# Side-chain edits to a minibinder against a Rodentibacter FluMu domain protein

The target is a Mu-like prophage FluMu N-terminal domain-containing protein from Rodentibacter, possibly a single domain of it.

Target sequence: MDETPKPDENEAEKSNAEQVKIESNVIEPVAYSVKLRPIHPQSSYGRAGFRFTKEAETVIDVNDITPDKVILLAEDPWLELIPVCEE

Starting minibinder, 93 residues: SDEKQLKFIKLIIERVKEWFEKNGIDSEAKESRRPFIIMLKLHFSVLEEKIGISESVKRKGSKYLRENYGFSKDEAKELFNSPFFRARKRKKQ

Here is the predicted structure of the unmutated complex.
Amino acid sequence: MDETPKPDENEAEKSNAEQVKIESNVIEPVAYSVKLRPIHPQSSYGRAGFRFTKEAETVIDVNDITPDKVILLAEDPWLELIPVCEE
Amino acid sequence: SDEKQLKFIKLIIERVKEWFEKNGIDSEAKESRRPFIIMLKLHFSVLEEKIGISESVKRKGSKYLRENYGFSKDEAKELFNSPFFRARKRKKQ
């Protein structure tokens, strides 16, 4: 009666997963690089559970920070936050 | 191409909305609009670094947000006219 299963669905699902990974590479940060701005009066500064300095970047993997904390850091005028993406 | 860039802009908007909702943040609440714009700016900065975003696409993205997400013209301008973030690619060492 009915003969053919739809193997295309398995290949489409695998292809979709690969497409999602490619799309994530284009649109998702993998980390945030944060540095204390030189105009801050102190040499170090704590915010959102992290400590920052003027001399070295603090690189925070996206898996180590929650969205609310990213927003706190991004809004902070004392901090320079740079999203980092894969090549 | 503009078509590809606009597709990614729409994808970013949907993913950030989903991310807010997974974290218990009502993406449509008035108090969530500025956080939403900030997260969009962070992701748009990555997109701009990877493939670019043309001025035509920014206007279409602005229209999309105003029509589908209730953005005001001022909110769309804040999002697209003055990005503060400069994404960079991970360096090999």

The site is acidic, with exposed nonpolar patches. Binder helices 1 and 2 lie across target residues E23 to P29 and the target helix from P67 to E75. A short C-terminal binder strand pairs with the target strand from L81 to E86.

All structures and binding effects described here are computed, not measured. Each design is made from, and compared with, the best so far, called the working design. Edits carry forward only when they improve on it.

## Design 1: positions 12 and 90

The edits are I to Y at position 12 and R to H at position 90. In helix 1, I12 packs against target I27. In the strand, R90 pairs its backbone with target C85 and forms a salt bridge with E86.

The predicted effect on binding is a reduction. Y12 touches target I27 and E28, while H90 keeps the backbone pairing and meets V84. Losing the salt bridge may matter, since histidine is mostly uncharged, but the edits are not separated.

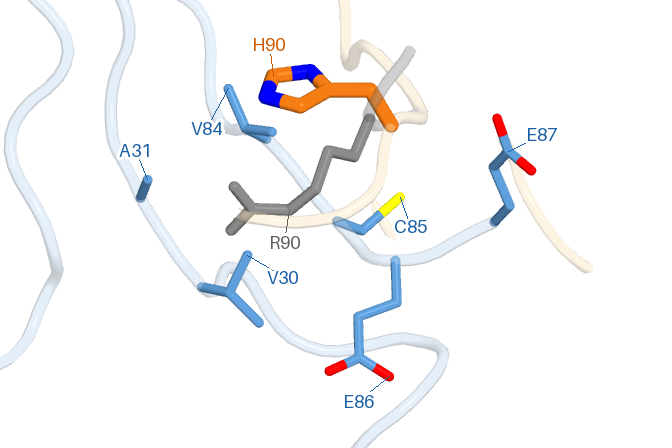
R to H at position 90 (old side chain gray, new orange), with target V84, C85 and E86 in blue. Throughout, dashed lines are the polar contacts of just the one model drawn; the text follows the consensus of the predictions, so the two can differ.

## Design 2: positions 15 and 88

The edits are R to K at position 15 and R to A at position 88. In helix 1, R15 forms salt bridges with target E23 and E28, hydrogen-bonds to S24 and touches I27. In the strand, R88 bridges to target E57, lies against I82 and V84, and pairs with the P83 and C85 backbone.

The pair is predicted to be strongly unfavorable for binding. K15 retains only target E28, A88 merely grazes I82 and P83, and binder R90 loses its bonds to target C85 and E86. A loosened strand and fewer charge pairs probably both contribute.

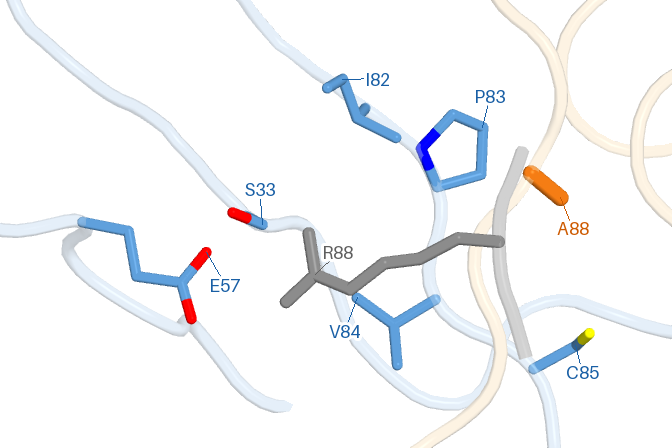
R to A at position 88, with target E57, I82, P83, V84 and C85.

## Design 3: positions 20 and 90

The edits are F to L at position 20 and R to H at position 90. F20, in helix 1, grazes target I71, and R90 bonds to target C85 and E86.

Introducing both is expected to lower binding sharply. L20 only brushes target P67, and H90 again lacks the salt bridge. The drop exceeds that in design 1, so F20 may support the binder's own packing, although neither edit is tested alone.

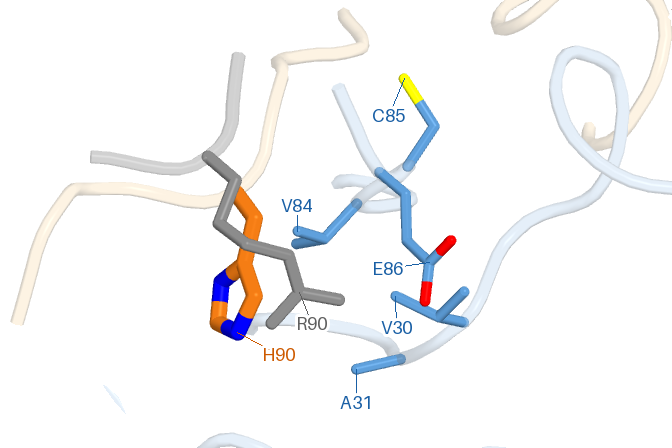
R to H at position 90, with target V30, V84, C85 and E86.

## Design 4: position 39

The edit is M to N at position 39, in helix 2, where methionine rests on target V70 and I71.

Per the model, it probably leaves recognition of the target intact. N39 touches target P67 and V70 and hydrogen-bonds to the P67 backbone, which may offset the lost nonpolar contact with I71.

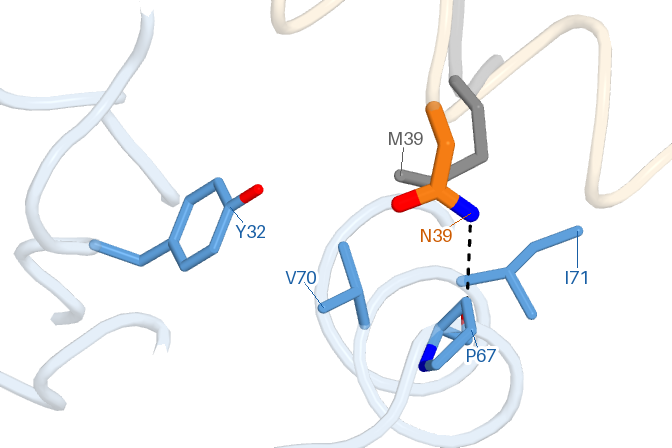
M to N at position 39, with target P67, V70 and I71.

## Design 5: position 34

The edit is R to N at position 34, in helix 2, where arginine forms a salt bridge with target E75.

The computed effect on binding is neutral. N34 has no lasting target contact, so the bridge appears dispensable, as charge pairs exposed to water often are.

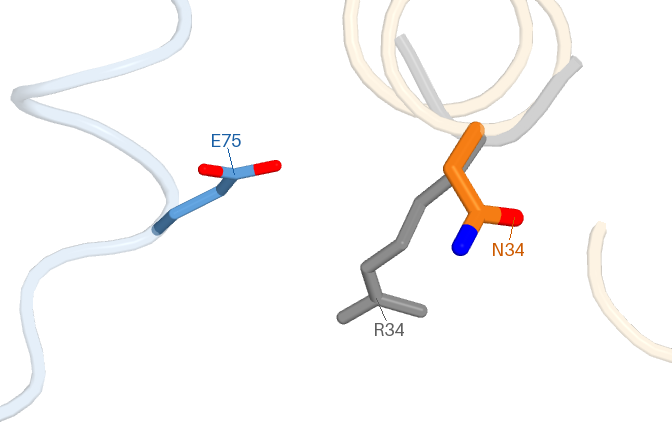
R to N at position 34, with target E75.

## Design 6: position 39

The edit is M to F at position 39, replacing the side chain that lies on target V70 and I71.

It is predicted to be strongly unfavorable for binding, although F39 keeps both contacts and adds target P67. Since asparagine is tolerated, the likely problem is a rigid ring too bulky for this spot.

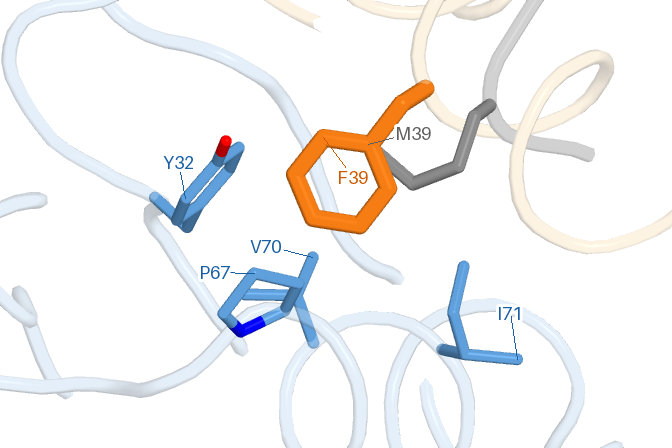
M to F at position 39, with target P67, V70 and I71.

## Design 7: position 35

The edit is P to I at position 35, in helix 2, where proline sits against target I71.

Introducing it is expected to lower binding. The binder adopts a different pose, with I35 on target V70 and A74. The branched side chain may need more room than the original pose allows.

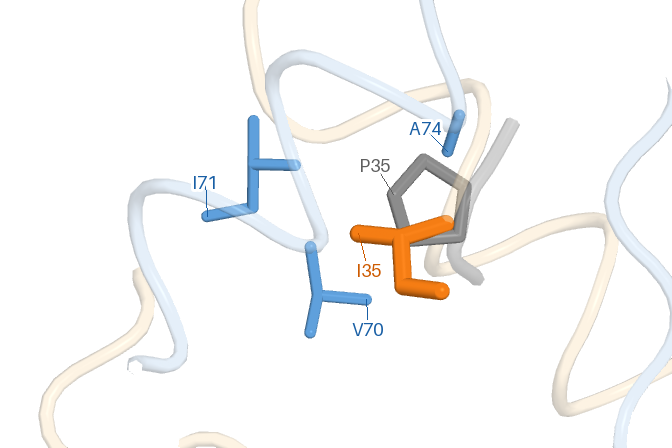
P to I at position 35, with target V70, I71 and A74 and the old binder overlaid on the new pose.

## Design 8: positions 46 and 89

The edits are V to E at position 46 and K to F at position 89. In helix 2, V46 nestles among target I27, E28, P29 and C85. In the strand, K89 touches target E87.

Per the model, the pair probably impairs recognition severely. The pose shifts, E46 retains only target I27, and F89 touches C85 and E87. Binder F8 and I12 both leave target I27. A carboxylate in a largely nonpolar patch beside target E28 is a plausible cause, though F89 may contribute.

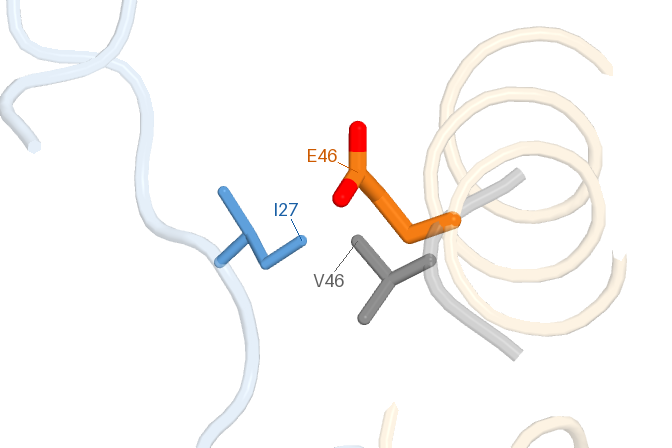
V to E at position 46, with target I27 and the old binder overlaid on the new pose.

## Design 9: position 15

The edit is R to Y at position 15, replacing the arginine that engages target E23, S24, I27 and E28.

The predicted effect on binding is a reduction. Y15 touches and hydrogen-bonds to target E28 alone, and binder L42 and H43 lose target P83 and P29, respectively. A neutral ring apparently cannot replace arginine's reach and charge among these glutamates.

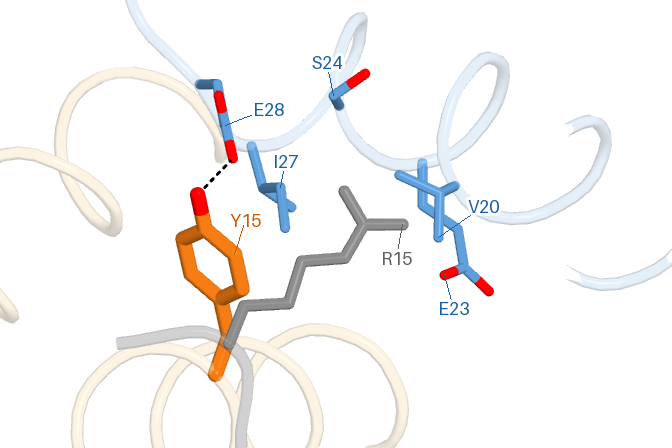
R to Y at position 15, with target E23, S24, I27 and E28.

## Design 10: positions 55 and 87

The edits are E to K at position 55 and A to F at position 87. E55, in helix 3, has no lasting target contact. A87, just before the strand, touches target P83.

The pair is predicted to be neutral for binding. K55 stays off the target, F87 meets target C85 instead of P83, and binder R90 loses its bridge to target E86. Gains and losses may cancel.

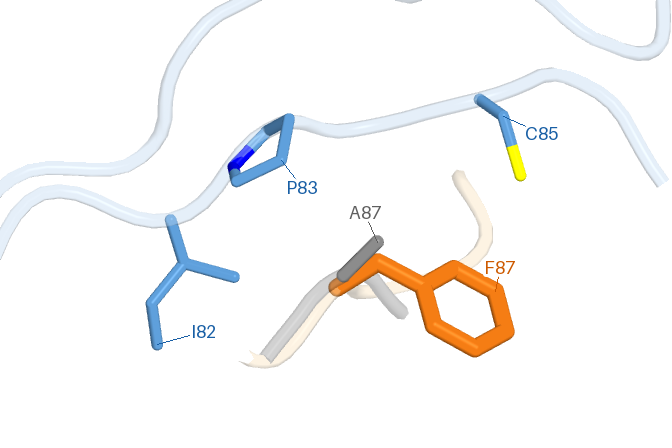
A to F at position 87, with target I82, P83 and C85.

## Design 11: position 50

The edit is K to H at position 50, in helix 2. K50 lies along target N25, V26 and C85 and hydrogen-bonds to N25 and the backbone of E86 and E87.

Introducing it is expected to leave binding intact. H50 keeps target V26, C85 and the E86 backbone bond, suggesting that the N25 and E87 contacts are expendable.

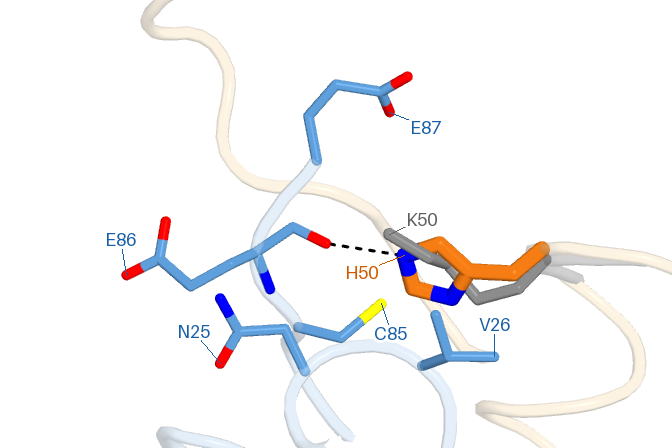
K to H at position 50, with target N25, V26, C85, E86 and E87.

## Design 12: positions 43 and 85

The edits are H to I at position 43 and F to W at position 85. H43, in helix 2, touches target E28 and P29. F85, in a loop, covers target A74, L81 and P83.

Per the model, the pair probably impairs recognition severely. Both new residues keep the same partners, so the contacts do not explain the loss.

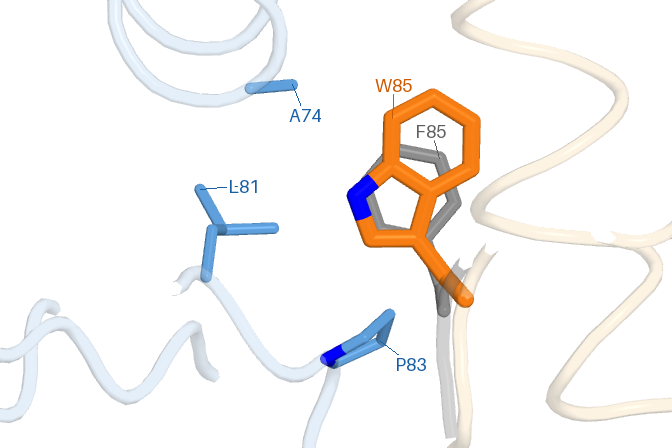
F to W at position 85, with target A74, L81 and P83.

## Design 13: positions 19 and 49

The edits are W to F at position 19 and E to H at position 49. W19, in helix 1, rests on target P67. E49, in helix 2, grazes target C85.

The computed effect on binding is neutral. F19 lies on target T66 and P67, and H49 remains marginal. Either aromatic ring seems able to cover the proline.

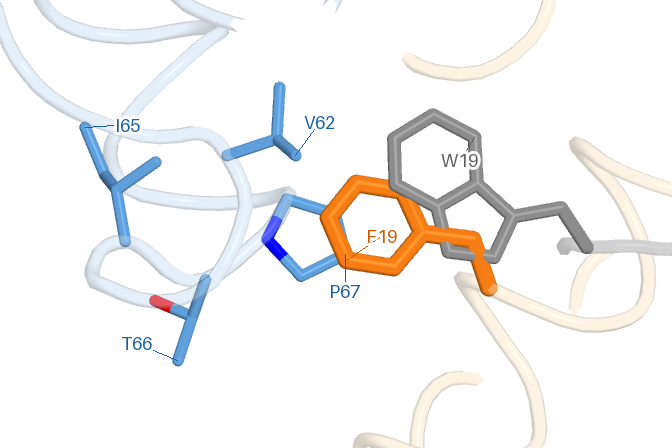
W to F at position 19, with target V62, T66 and P67.

## Design 14: positions 8 and 87

The edits are F to D at position 8 and A to E at position 87. F8, in helix 1, covers target E23, V26 and I27, and A87 touches target P83.

The pair is predicted to be strongly unfavorable for binding. D8 retains only target I27, binder E87 has no lasting contact, and binder R88 loses its bridge to target E57. Both edits replace nonpolar packing with negative charge near an acidic surface, which likely explains the loss.

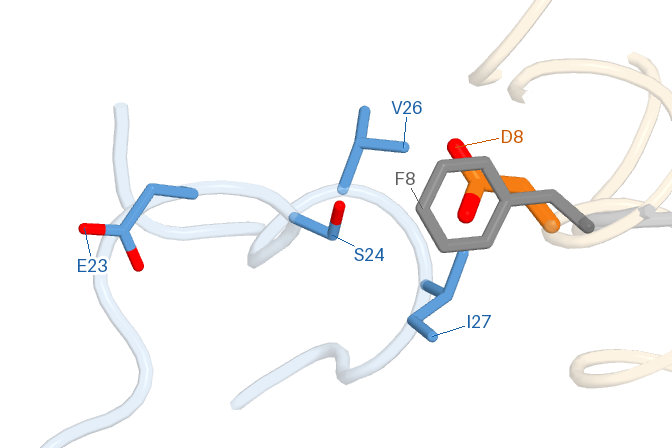
F to D at position 8, with target E23, V26 and I27.

## Design 15: position 50

The edit is K to R at position 50, replacing the lysine that contacts target N25, V26, C85, E86 and E87.

Introducing it is expected to lower binding. R50 keeps every partner except target N25, but the tolerated histidine loses N25 too. The contacts leave the result unexplained, though the larger guanidinium group may fit poorly.

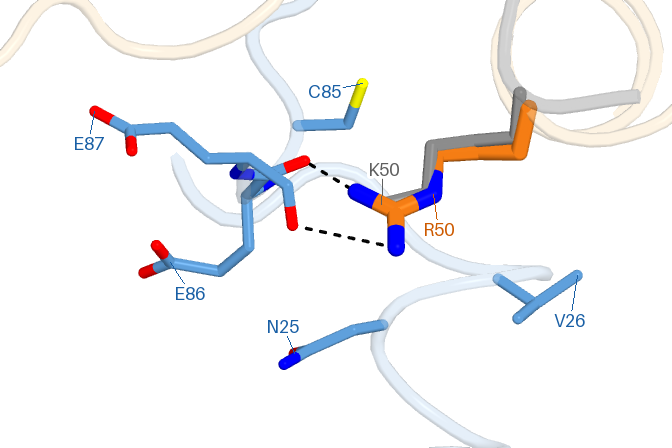
K to R at position 50, with target N25, V26, C85, E86 and E87.

## Design 16: position 35

The edit is P to G at position 35, replacing the proline against target I71.

Per the model, it probably enhances recognition, and this becomes the working design. G35 hardly touches target I71, but binder W19, F20 and I25 gain contacts with target T66, I71 and P67, respectively, while binder F85 leaves target A74. Given the isoleucine result, removing bulk may let the helices settle closer.

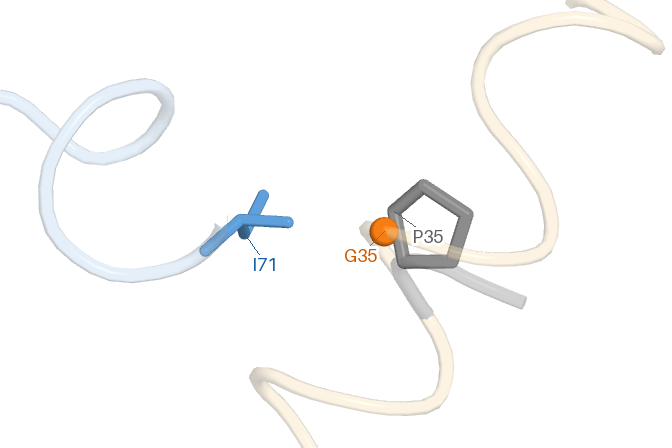
P to G at position 35, with target I71.

## Design 17: positions 85 and 91

The edits are F to W at position 85 and K to R at position 91. F85 now rests on target P83, and K91, just beyond the strand, has no lasting target contact.

The predicted effect on binding is neutral. W85 keeps target P83 and hydrogen-bonds to the L81 backbone, while R91 stays free. This tolerance casts suspicion on I43 in design 12, although the backgrounds differ.

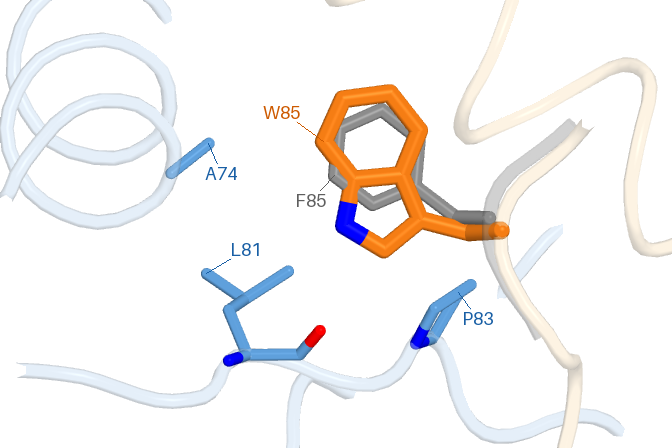
F to W at position 85, with target A74, L81 and P83.

## Design 18: positions 20 and 90

The edits are F to W at position 20 and R to V at position 90. F20 now packs against target P67 and I71, and R90 bonds to target C85 and E86.

The pair is predicted to be strongly unfavorable for binding. W20 keeps its partners, but binder W19 and N23 lose target T66. V90 touches target V84 and pairs with the C85 and E87 backbone, without a salt bridge. Crowding at position 20, the lost charge, or both may be responsible.

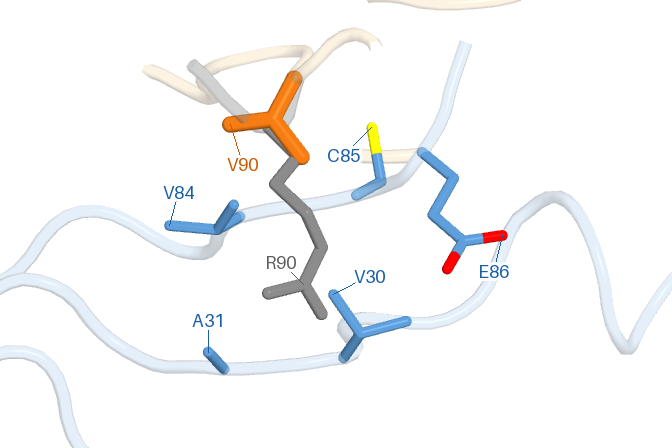
R to V at position 90, with target V84, C85 and E86.

## Design 19: positions 84 and 92

The edits are F to E at position 84 and K to R at position 92. These loop residues flank the strand, and neither has a lasting target contact.

Introducing both is expected to raise binding, and they are carried forward. E84 grazes target L81 and I82, and R92 lies against target E86. Binder R90 adds a contact with target V84 and backbone pairing with E87, and binder F85 regains target A74. A better-seated strand may explain the gain, which cannot be assigned to either edit.

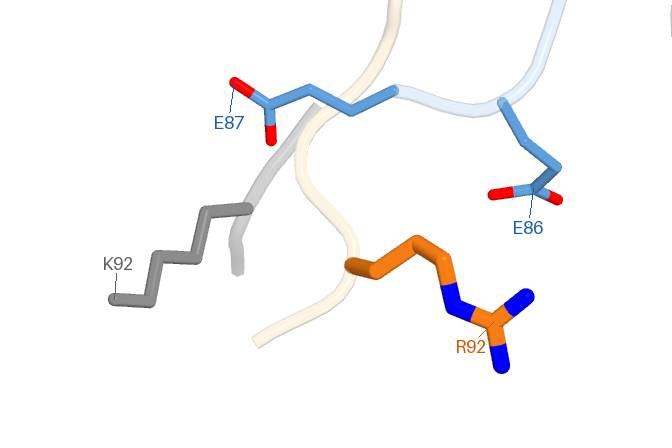
K to R at position 92, with target E86 and E87 and the old binder overlaid on the new pose.

## The best design

Design 19 is the best overall, with a confidently modelled interface and better predicted binding than the start. It carries P to G at position 35, F to E at position 84 and K to R at position 92.

Final sequence: SDEKQLKFIKLIIERVKEWFEKNGIDSEAKESRRGFIIMLKLHFSVLEEKIGISESVKRKGSKYLRENYGFSKDEAKELFNSPEFRARKRKRQ

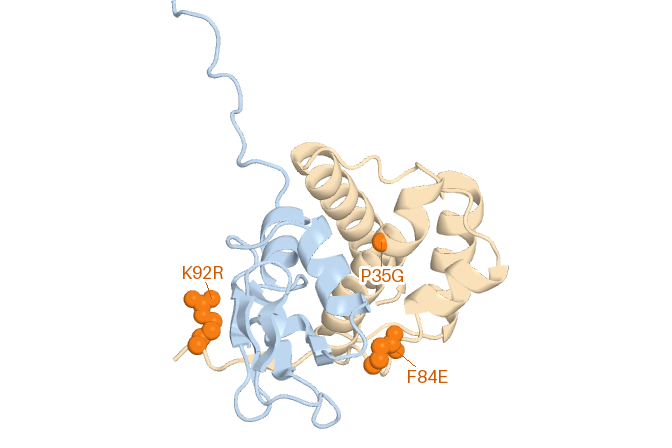
The final complex, target pale blue and binder pale orange, with side chains that differ from the start as orange spheres.

## What the target wants from a binder

The predictions favor nonpolar cover on the target's exposed patches. Binder F8, I12 and V46 gather around target I27, an aromatic residue at 19 and F20 cover target P67, and binder L42 lies on target P83. Beside target V70 and I71, they favor little bulk: glycine at binder position 35, and methionine or asparagine at 39.

They also favor a binder strand paired with target P83 to E87, and arginines at binder positions 15, 88 and 90 facing target E28, E57 and E86. Glutamate at 84 with arginine at 92 is favored as a pair, while the bridge from position 34 appears optional.

On the binder, single edits argue against tyrosine at 15, isoleucine at 35, phenylalanine at 39 and arginine at 50. Paired edits argue, less certainly, against acidic residues at 8, 46 and 87 and against replacing F20, H43, R88 or R90.